A tyrosine on a surface loop, set between a proline and a glutamate, was the landmark of this site on homoarginine-6-hydroxylase 2-ODD-C23.2 from Arabidopsis thaliana.

The target had this sequence: MVIYHRKVVFTYVRAKRFYHFLNIEMVTDFKSLLPVIDISPLLAKCDDFDMAEDAGVVEVVGKLDRACRDVGFFYVIGHGISDDLINKVKEMTHQFFELPYEEKLKIKITPTAGYRGYQRIGVNFTSGKQDMHEAIDCYREFKQGKHGDIGKVLEGPNQWPGNPQEYKDLMEKYIKLCTDLSRNILRGISLALGGSPYEFEGKMLRDPFWVMRIIGYPGVNQENVIGCGAHTDYGLLTLINQDDDKTALQVKNVDGDWIPAIPIPGSFICNIGDMLTILSNGVYQSTLHKVINNSPKYRVCVAFFYETNFEAEVEPLDIFKEKHPRKETSQVAKRVVYGQHLINKVLTTFANLVENS

The starting design, a helical minibinder of 114 residues, had this one: DERVKRLIELAEELLKEAEELIKNGDLEEAIKAAEWLLLEVKYLIFLARMLMEQGDLEAARRLLQLATELINLAQEIVDLALKLNPDSEEAKRLLEEVKKLIDRLEQLLEEIKN

Predicted structure:
């Protein structure tokens, strides 16, 4: 009796559809397109203590190293998060943003809500330029008093939409999966830097704070509308889940050129942040990116930011100082207290929102 | 060498934190500490294997002995969690991980004898 493997055939068809959509025959390295990395070999072994020796893991680690040294952005496929869940997150977010303005204001961002909640279109600025988007800001919830006086600012629950019903349950499940996925990718990145798998899970990193921005970009009839101005991400790793049928994200490569991050259905776009740059002793550099909207259609982007522990004092890890000594700087890299920086950013952002309302 | 010292200090802190959490009845936080204890065990095993390859069997043995202490504590926390809530999926996952790590530790300790 021949064993029929419909799962293998289905996977092949989806992979072929991805590459056809990109109009690329092979994604191997850092040309004018972002790398596509199948991390399924990494995920199959990431809980095994001998993962570093697995041939599949070694291959993925090599691809992560090349991507992080070059552009700092890559697509992740084979991540194990179902297409159904990824699409429901976007569908329910579309439903919320389609509600009347007064309904969205019921979860408006306020200081008493811990600076969590909805922001209307046009109140955000990046580098002095207006960002044409609306958003829901969410942060990891924590017990009252856990992070002292500094953390008091962000105490309290996230303000989840009540419409659609089940939005909260869906998003909390999604956050858990993104947290686990980010940790497993960081095990691969740790190996790429020459460490153990667990270098990003030390005392100050193993209980990560997270940030999530749920972003809606209104459709435009003009070209080159700024949806989000150029910036780098602050944390360790970002997972981007965006609508599949419009290209708006642009990434600055090592040659200084802006290249498009064309959506790949069922993938995440993944990039490194400023804290990873510090922790890696500068081996991996966080990447400038922006959102330029040219589409008449409404777009949703759900960005998950994997960070350090709230209280982390972030500095280069000793193992990476040893393996990758910094010749040019001779200087001690700047220490950063993550939670203080986050709170300062939150307060400054909110003050600007009030001013521009 | 300095990394080994820091790992021993961290493991001792984790042991104290977990024991205090159990003593105070914070079972959910104790389960989280168990997860972190097992993560430390994985790192100790990684370093012990490197030391074995370098021929420093005495240092490797000390790291594996520390890992055994951490596993035993983590297993106590997981066993208590399953006794109090047999349907805990997180505790079930940790129990499977404990079993795998115990088997690996026994294998490595046997390799040192040879």
């Amino acid at each position: 009796m021949v064993i029929y493997h419909r799962k293998v055939v289905f996977t092949y068809v989806r992979a072929k559809r991805f590459y056809h959509f990109l109009n690329i025959e092979m994604v191997t390295d850092f040309k004018s397109l972002l790398p596509v990395i199948d991390i399924s070999p990494l995920l199959a072994k990431c809980d095994d203590f001998d993962m570093a020796e697995d041939a599949g893991v070694v291959e993925v680690v090599g691809k992560l190293d090349r991507a992080c040294r070059d552009v700092g952005f890559f697509y992740v496929i084979g991540h194990g998060i179902s297409d159904d869940l990824i699409n429901k997150v976007k569908e329910m977010t579309h439903q919320f943003f389609e509600l009347p303005y007064e309904e969205k204001l019921k979860i408006k961002i306020t200081p008493t809500a811990g600076y969590r909640g909805y922001q209307r279109i046009g109140v955000n600025f990046t580098s002095g330029k207006q960002d044409m988007h609306e958003a829901i800001d969410c942060y990891r919830e924590f017990k009252q008093g856990k992070h002292g006086d500094i953390g008091k600012v962000l105490e309290g629950p996230n303000q989840w939409p009540g419409n659609p019903q089940e939005y909260k349950d869906l998003m909390e499940k999604y956050i858990k999966l993104c947290t686990d996925l980010s940790r497993n990718i960081l095990r691969g990145i740790s190996l790429a830097l020459g460490g153990s798998p667990y270098e990003f899970e030390g005392k100050m990193l193993r209980d990560p704070f997270w940030v999530m921005r749920i972003i809606g970009y209104p459709g435009v009839n003009q070209e080159n509308v700024i949806g989000c101005g150029a910036h780098t991400d602050y944390g360790l790793l970002t997972l981007i889940n965006q609508d599949d049928d419009k290209t708006a994200l642009q990434v600055k490569n090592v040659d200084g050129d802006w290249i498009p991050a064309i959506p790949i259905p069922g993938s995440f776009i993944c990039n490194i942040g400023d804290m990873l740059t510090i922790l890696s002793n500068g081996v991996y550099q966080s990447t400038l990116h922006k959102v330029i909207n040219n589409s008449p259609k409404y777009r949703v982007c759900v960005a998950f930011f994997y960070e350090t522990n709230f209280e982390a004092e972030v500095e280069p890890l000793d193992i990476f100082k040893e393996k990758h000594p910094r010749k040019e700087t001779s200087q001690v890299a700047k220490r950063v207290v993550y939670g203080q920086h986050l709170i300062n950013k939150v307060l400054t952002t909110f003050a600007n929102l009030v001013e521009n309302s | 060498d300095e990394r080994v010292k820091r790992l021993i200090e961290l493991a001792e802190e984790l042991l104290k934190e977990a024991e205090e959490l159990i003593k105070n009845g914070d079972l959910e936080e104790a389960i989280k500490a168990a997860e972190w204890l097992l993560l430390e065990v994985k790192y100790l095993i990684f370093l012990a294997r490197m030391l074995m390859e370098q021929g420093d069997l005495e240092a490797a043995r000390r790291l594996l002995q520390l890992a055994t202490e951490l596993i035993n504590l983590a297993q106590e926390i997981v066993d208590l969690a399953l006794k109090l809530n047999p349907d805990s999926e997180e505790a079930k996952r940790l129990l499977e991980e404990v079993k795998k790590l115990i088997d690996r530790l026994e294998q490595l300790l046997e390799e040192i004898k040879n």

Every structure here was predicted, and every verdict on binding was computed from those models rather than measured.

That landmark was Tyr198. The binder's second helix lay along its loop, while the first helix reached the target's Lys203 and Asp318, and the fourth met its Phe49. Each new design was compared with the best so far, which I'll call the baseline.

The first design combined p.Leu10Met and p.Glu13Tyr on helix 1. Leu10 had rested against the target's Lys203, and Glu13 had formed a salt bridge with it. Predicted binding was unchanged. Methionine kept the packing, while tyrosine found no lasting partner, which suggested that the salt bridge was dispensable here.

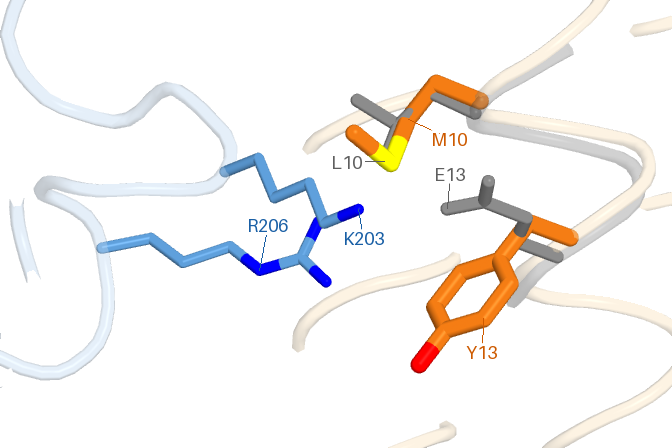
Mutations p.Leu10Met and p.Glu13Tyr near the target's Lys203 and Arg206, with old side chains in gray, new ones in orange and target residues in blue. Only one of the repeated predictions is pictured each time, with dashes for its possible hydrogen bonds; the description keeps to bonds found in a majority of the models.

Next came p.Ala30Leu, at a helix 2 position with no stable contact to the target. The design ranked level with the baseline. Leucine made no contact either, probably because it sat too far away.

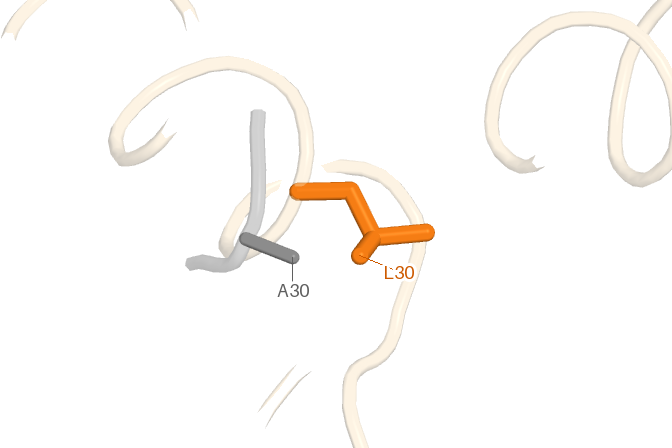
Mutation p.Ala30Leu, with no target residue near enough to draw.

Back on helix 1, p.Arg3Leu, p.Arg6Tyr and p.Leu10Phe went in together. Arg3 had grazed the target's Ile319 and Glu322, Arg6 had paired with its Asp318, and Leu10 had leaned on its Lys203. This one ranked slightly worse. Phe10 still met Lys203, but Leu3 and Tyr6 engaged nothing, and the binder's Tyr43 lost its hydrogen bond to the target's Glu199. Removing positive charge beside an acidic patch may have contributed.

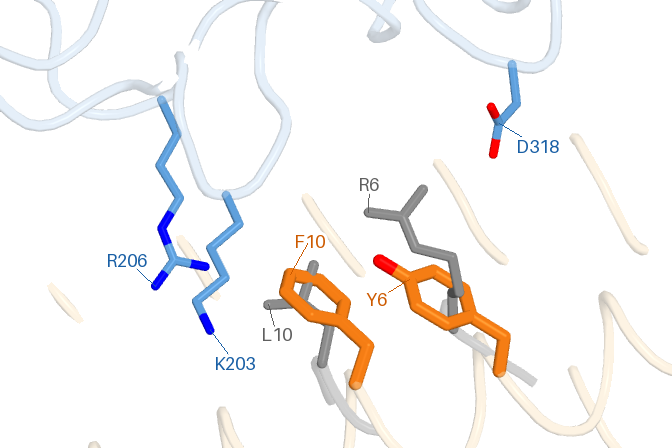
Mutations p.Leu10Phe and p.Arg6Tyr with the target's Lys203, Arg206 and Asp318.

Then p.Leu10Arg replaced that same leucine against the target's Lys203, while p.Leu47Ala shortened a helix 2 residue that had no lasting contact. Predicted binding improved slightly, and this became the baseline. Neither new residue held on to the target, although the binder's Arg6 gained a salt bridge to the target's Glu322. Any benefit seemed indirect, and I couldn't assign it to either mutation.

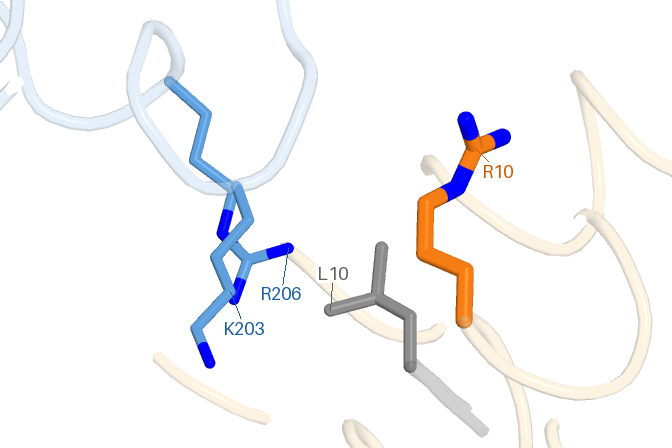
Mutation p.Leu10Arg beside the target's Lys203 and Arg206.

The following design carried p.Arg6Lys, p.Leu39Arg and p.Phe46Ser. Arg6 had bridged to the target's Asp318 and Glu322. On helix 2, Leu39 had covered the target's Tyr198 and Glu201, and Phe46 its Ser196 and Pro197. The design ranked far worse. The binder could no longer be placed reliably, so there were no new contacts to read. Plausibly, putting a charge into a packed position and removing an aromatic ring undermined the central interface, but the three effects couldn't be separated.

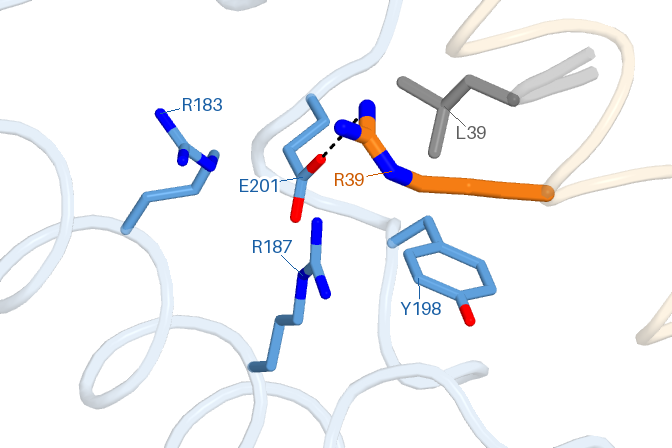
Mutation p.Leu39Arg among the target's Arg183, Arg187, Tyr198 and Glu201.

Another trio was p.Arg3Ala, p.Arg10Ala and p.Ala47Tyr. In the baseline, Arg3 had a salt bridge to the target's Glu322, and the other two had no regular partner. Predicted binding improved greatly, and all three were carried forward. The alanines made no contact, but Tyr47 lay against the target's Ser196 and hydrogen-bonded both to that residue's backbone and to Glu199. The binder's Phe46 also reached the target's Gly195. A ring tipped with a hydroxyl seemed well suited to this polar loop, though the tyrosine was never tested alone.

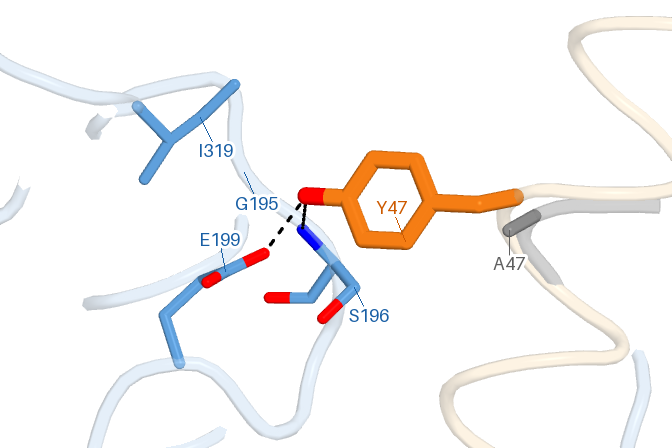
Mutation p.Ala47Tyr with the target's Gly195, Ser196, Glu199 and Ile319.

From there, p.Ala3Arg and p.Ala10Trp replaced the two unengaged alanines, and p.Tyr47Leu replaced the tyrosine bonded to the target's Ser196 and Glu199. Predicted binding was sharply reduced. Arg3 met the target's Ile319 and Trp10 its Lys203, but Leu47 lost hold of the loop. A leucine side chain cannot form hydrogen bonds, and the added packing apparently did not compensate.

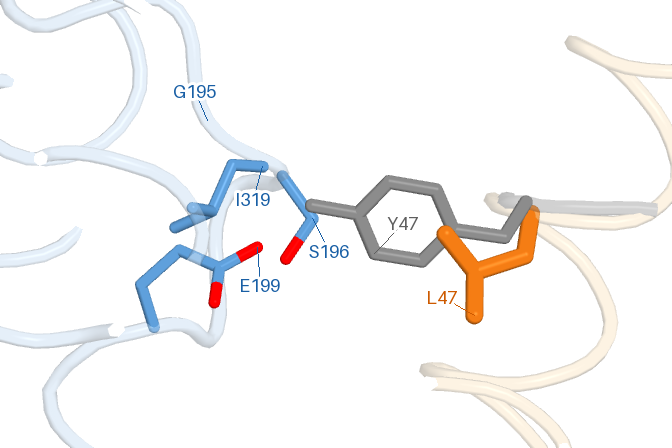
Mutation p.Tyr47Leu near the target's Gly195, Ser196, Glu199 and Ile319.

A related design changed the same two alanines and loop-bound tyrosine through p.Ala3Arg, p.Ala10Phe and p.Tyr47Leu. It too ranked far worse. Arg3 again met the target's Ile319, and Phe10 lay across its Lys203 and Arg206. Leu47 had no partner, and the binder's Phe46 left the target's Gly195. The missing tyrosine was my main suspect, although both designs also had Arg3 and a bulky residue at position 10.

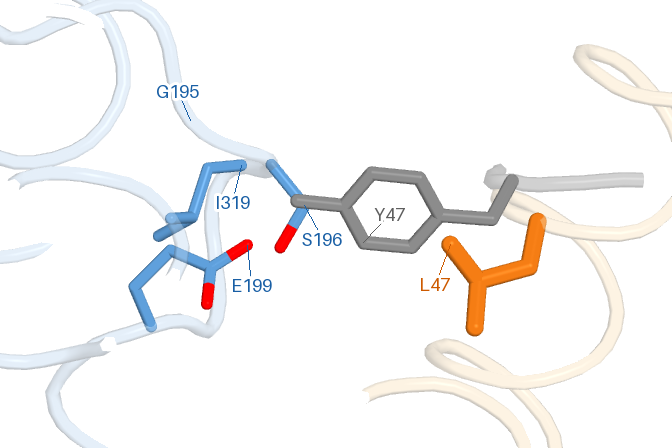
The target's Gly195, Ser196, Glu199 and Ile319 around mutation p.Tyr47Leu.

Then p.Ala3Arg, at a position without contacts, was paired with p.Leu39Ile, where leucine had sat on the target's Tyr198 and Glu201. The design ranked better and took over as the baseline. Arg3 only brushed the target's Ile319 and Glu322, and Ile39 kept leucine's partners. Elsewhere, the binder's Trp36 gained a hydrogen bond to the target's Arg206 backbone, while Phe46 let go of the target's Gly195. Isoleucine branches closer to the backbone, which may have subtly reseated the helix.

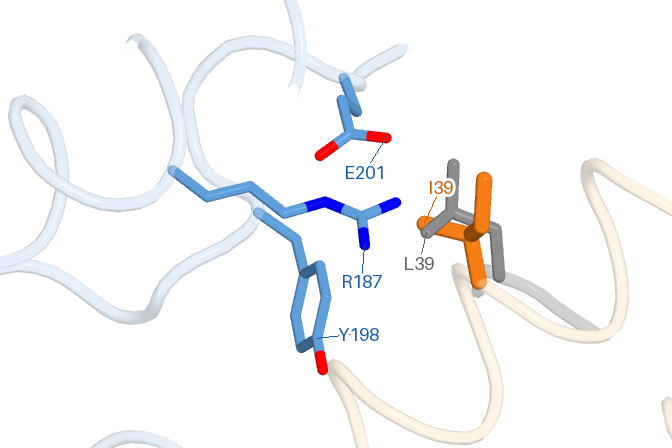
Mutation p.Leu39Ile with the target's Arg187, Tyr198 and Glu201.

The single mutation p.Ala10Arg lengthened a side chain that had no hold on the target. The ranking barely moved. Arg10 hydrogen-bonded to the target's Tyr198 backbone and touched its Gly202, but came near the positive charge of its Arg206. The binder's Glu40 gained a salt bridge to that arginine, while its Glu13 lost a salt bridge and its Tyr43 a hydrogen bond. Gains and losses may have cancelled.

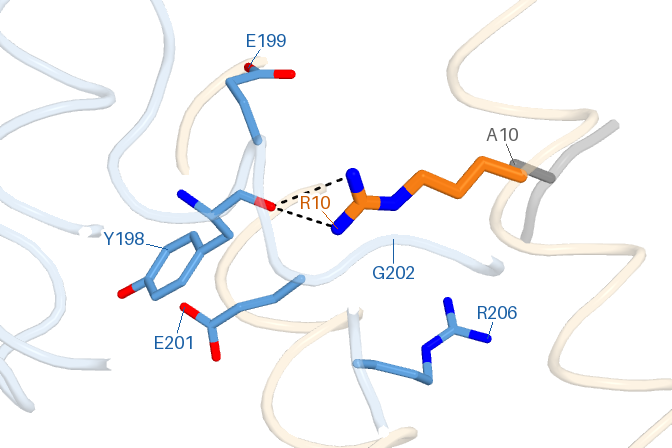
Mutation p.Ala10Arg amid the target's Tyr198, Glu199, Glu201, Gly202 and Arg206.

With p.Arg3Lys, the change fell on the arginine skimming the target's Ile319 and Glu322. Predicted binding stayed about the same. Lysine just reached Ile319, consistent with a peripheral position that accepted either basic residue.

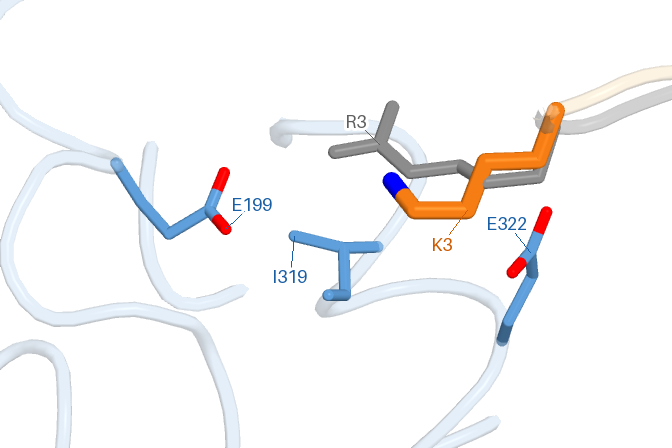
Mutation p.Arg3Lys with the target's Glu199, Ile319 and Glu322.

On helix 2, p.Ile45Phe replaced an isoleucine with no persistent target contact. This design tied roughly with the baseline. The ring grazed the target's Phe49, while the binder's Glu17 and Trp36 lost their polar bonds to the target's Arg206, and Ile39 slipped off the target's Tyr198. The contacts didn't explain why those losses cost so little.

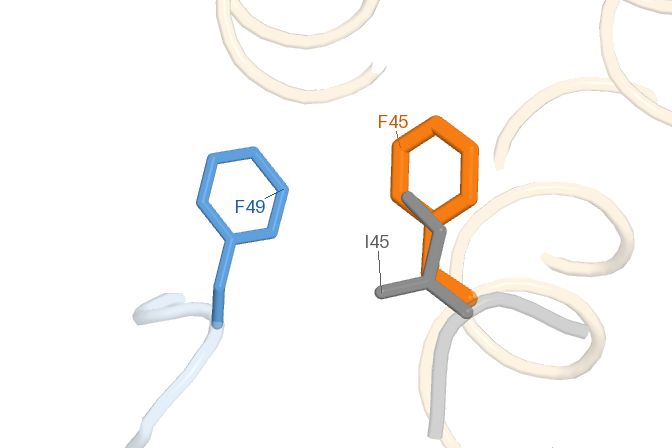
Mutation p.Ile45Phe beside the target's Phe49.

Next, p.Ile39Leu restored leucine where isoleucine had pressed on the target's Tyr198 and Glu201. Predicted binding was reduced. Leucine touched the same pair, but the binder's Trp36 and Lys42 lost hydrogen bonds to the target backbone at Arg206 and Asp47, and its Arg6 lost the bridge to the target's Glu322. This comparison isolated position 39, and it suggested that side-chain shape there influenced bonds farther along the interface.

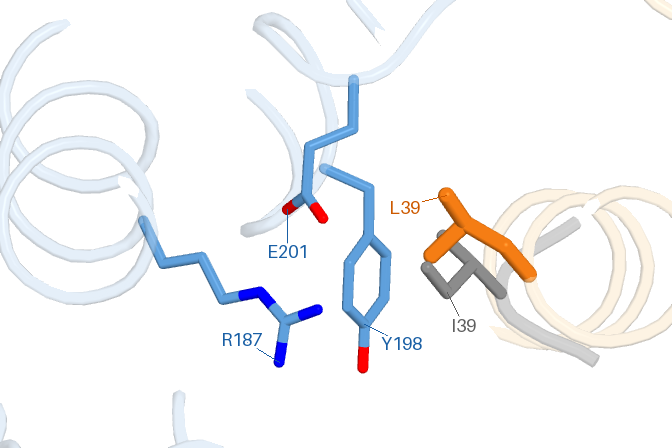
Mutation p.Ile39Leu with the target's Arg187, Tyr198 and Glu201.

A further design brought together p.Glu12Arg on helix 1, p.Glu40Asp on helix 2 and p.Leu101Ala on helix 4. Of the old residues, only Leu101 had a regular partner, the target's Phe49. Predicted binding was essentially unchanged. Arg12 stayed unengaged, Asp40 paired with the target's Arg206, and Ala101 still touched Phe49, joined by the binder's Lys42 and Ile45. The binder's Arg6 lost its salt bridges, perhaps offsetting those gains.

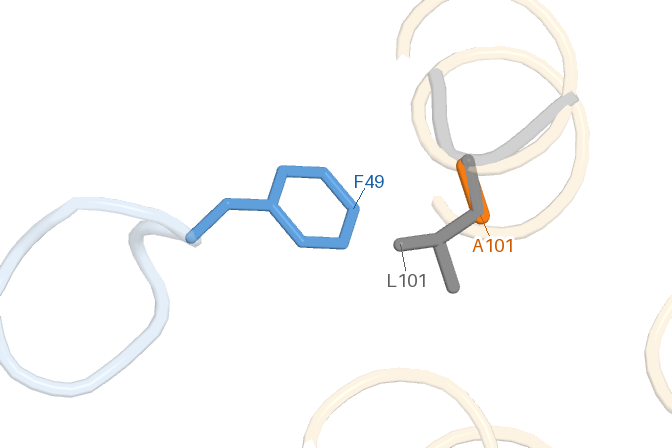
Mutation p.Leu101Ala beside the target's Phe49.

The best design overall was therefore the one that introduced Ile39. It ranked far better than the start, with a confidently predicted interface. Position 3 had returned to arginine, leaving p.Leu10Ala, p.Leu39Ile and p.Leu47Tyr as the net mutations.

Its sequence was: DERVKRLIEAAEELLKEAEELIKNGDLEEAIKAAEWLLIEVKYLIFYARMLMEQGDLEAARRLLQLATELINLAQEIVDLALKLNPDSEEAKRLLEEVKKLIDRLEQLLEEIKN

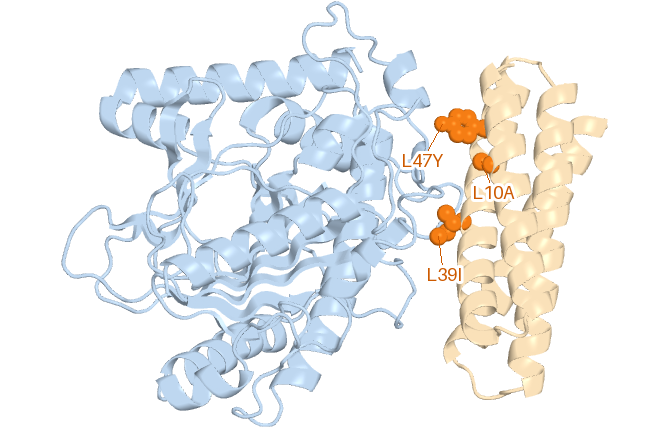
The final complex, with the target in pale blue, the binder in pale orange and side chains that differ from the start as orange spheres.

So what did this target want? The predictions favored a helix fitted closely to the target's Tyr198 loop. On the binder, that meant isoleucine over leucine at position 39, aromatic rings at 43 and 46, and very probably a tyrosine at 47, able to pack on the target's Ser196 and hydrogen-bond to its Glu199. The binder's Trp36, which like Tyr43 was never varied, extended that surface to the target's Arg206 and Asp207.

Around this center, the best model matched charges. The binder's Arg6, Arg49 and Arg104 faced acidic patches, and its Glu13 and Glu17 faced the target's Lys203 and Arg206, though several salt bridges could be lost at little predicted cost. Binder position 10 needed no large side chain, and extra bulk at 30 or 45 bought nothing. What the predictions disfavored most were combinations that removed Tyr47, or that placed a charge at 39 while stripping the ring from 46.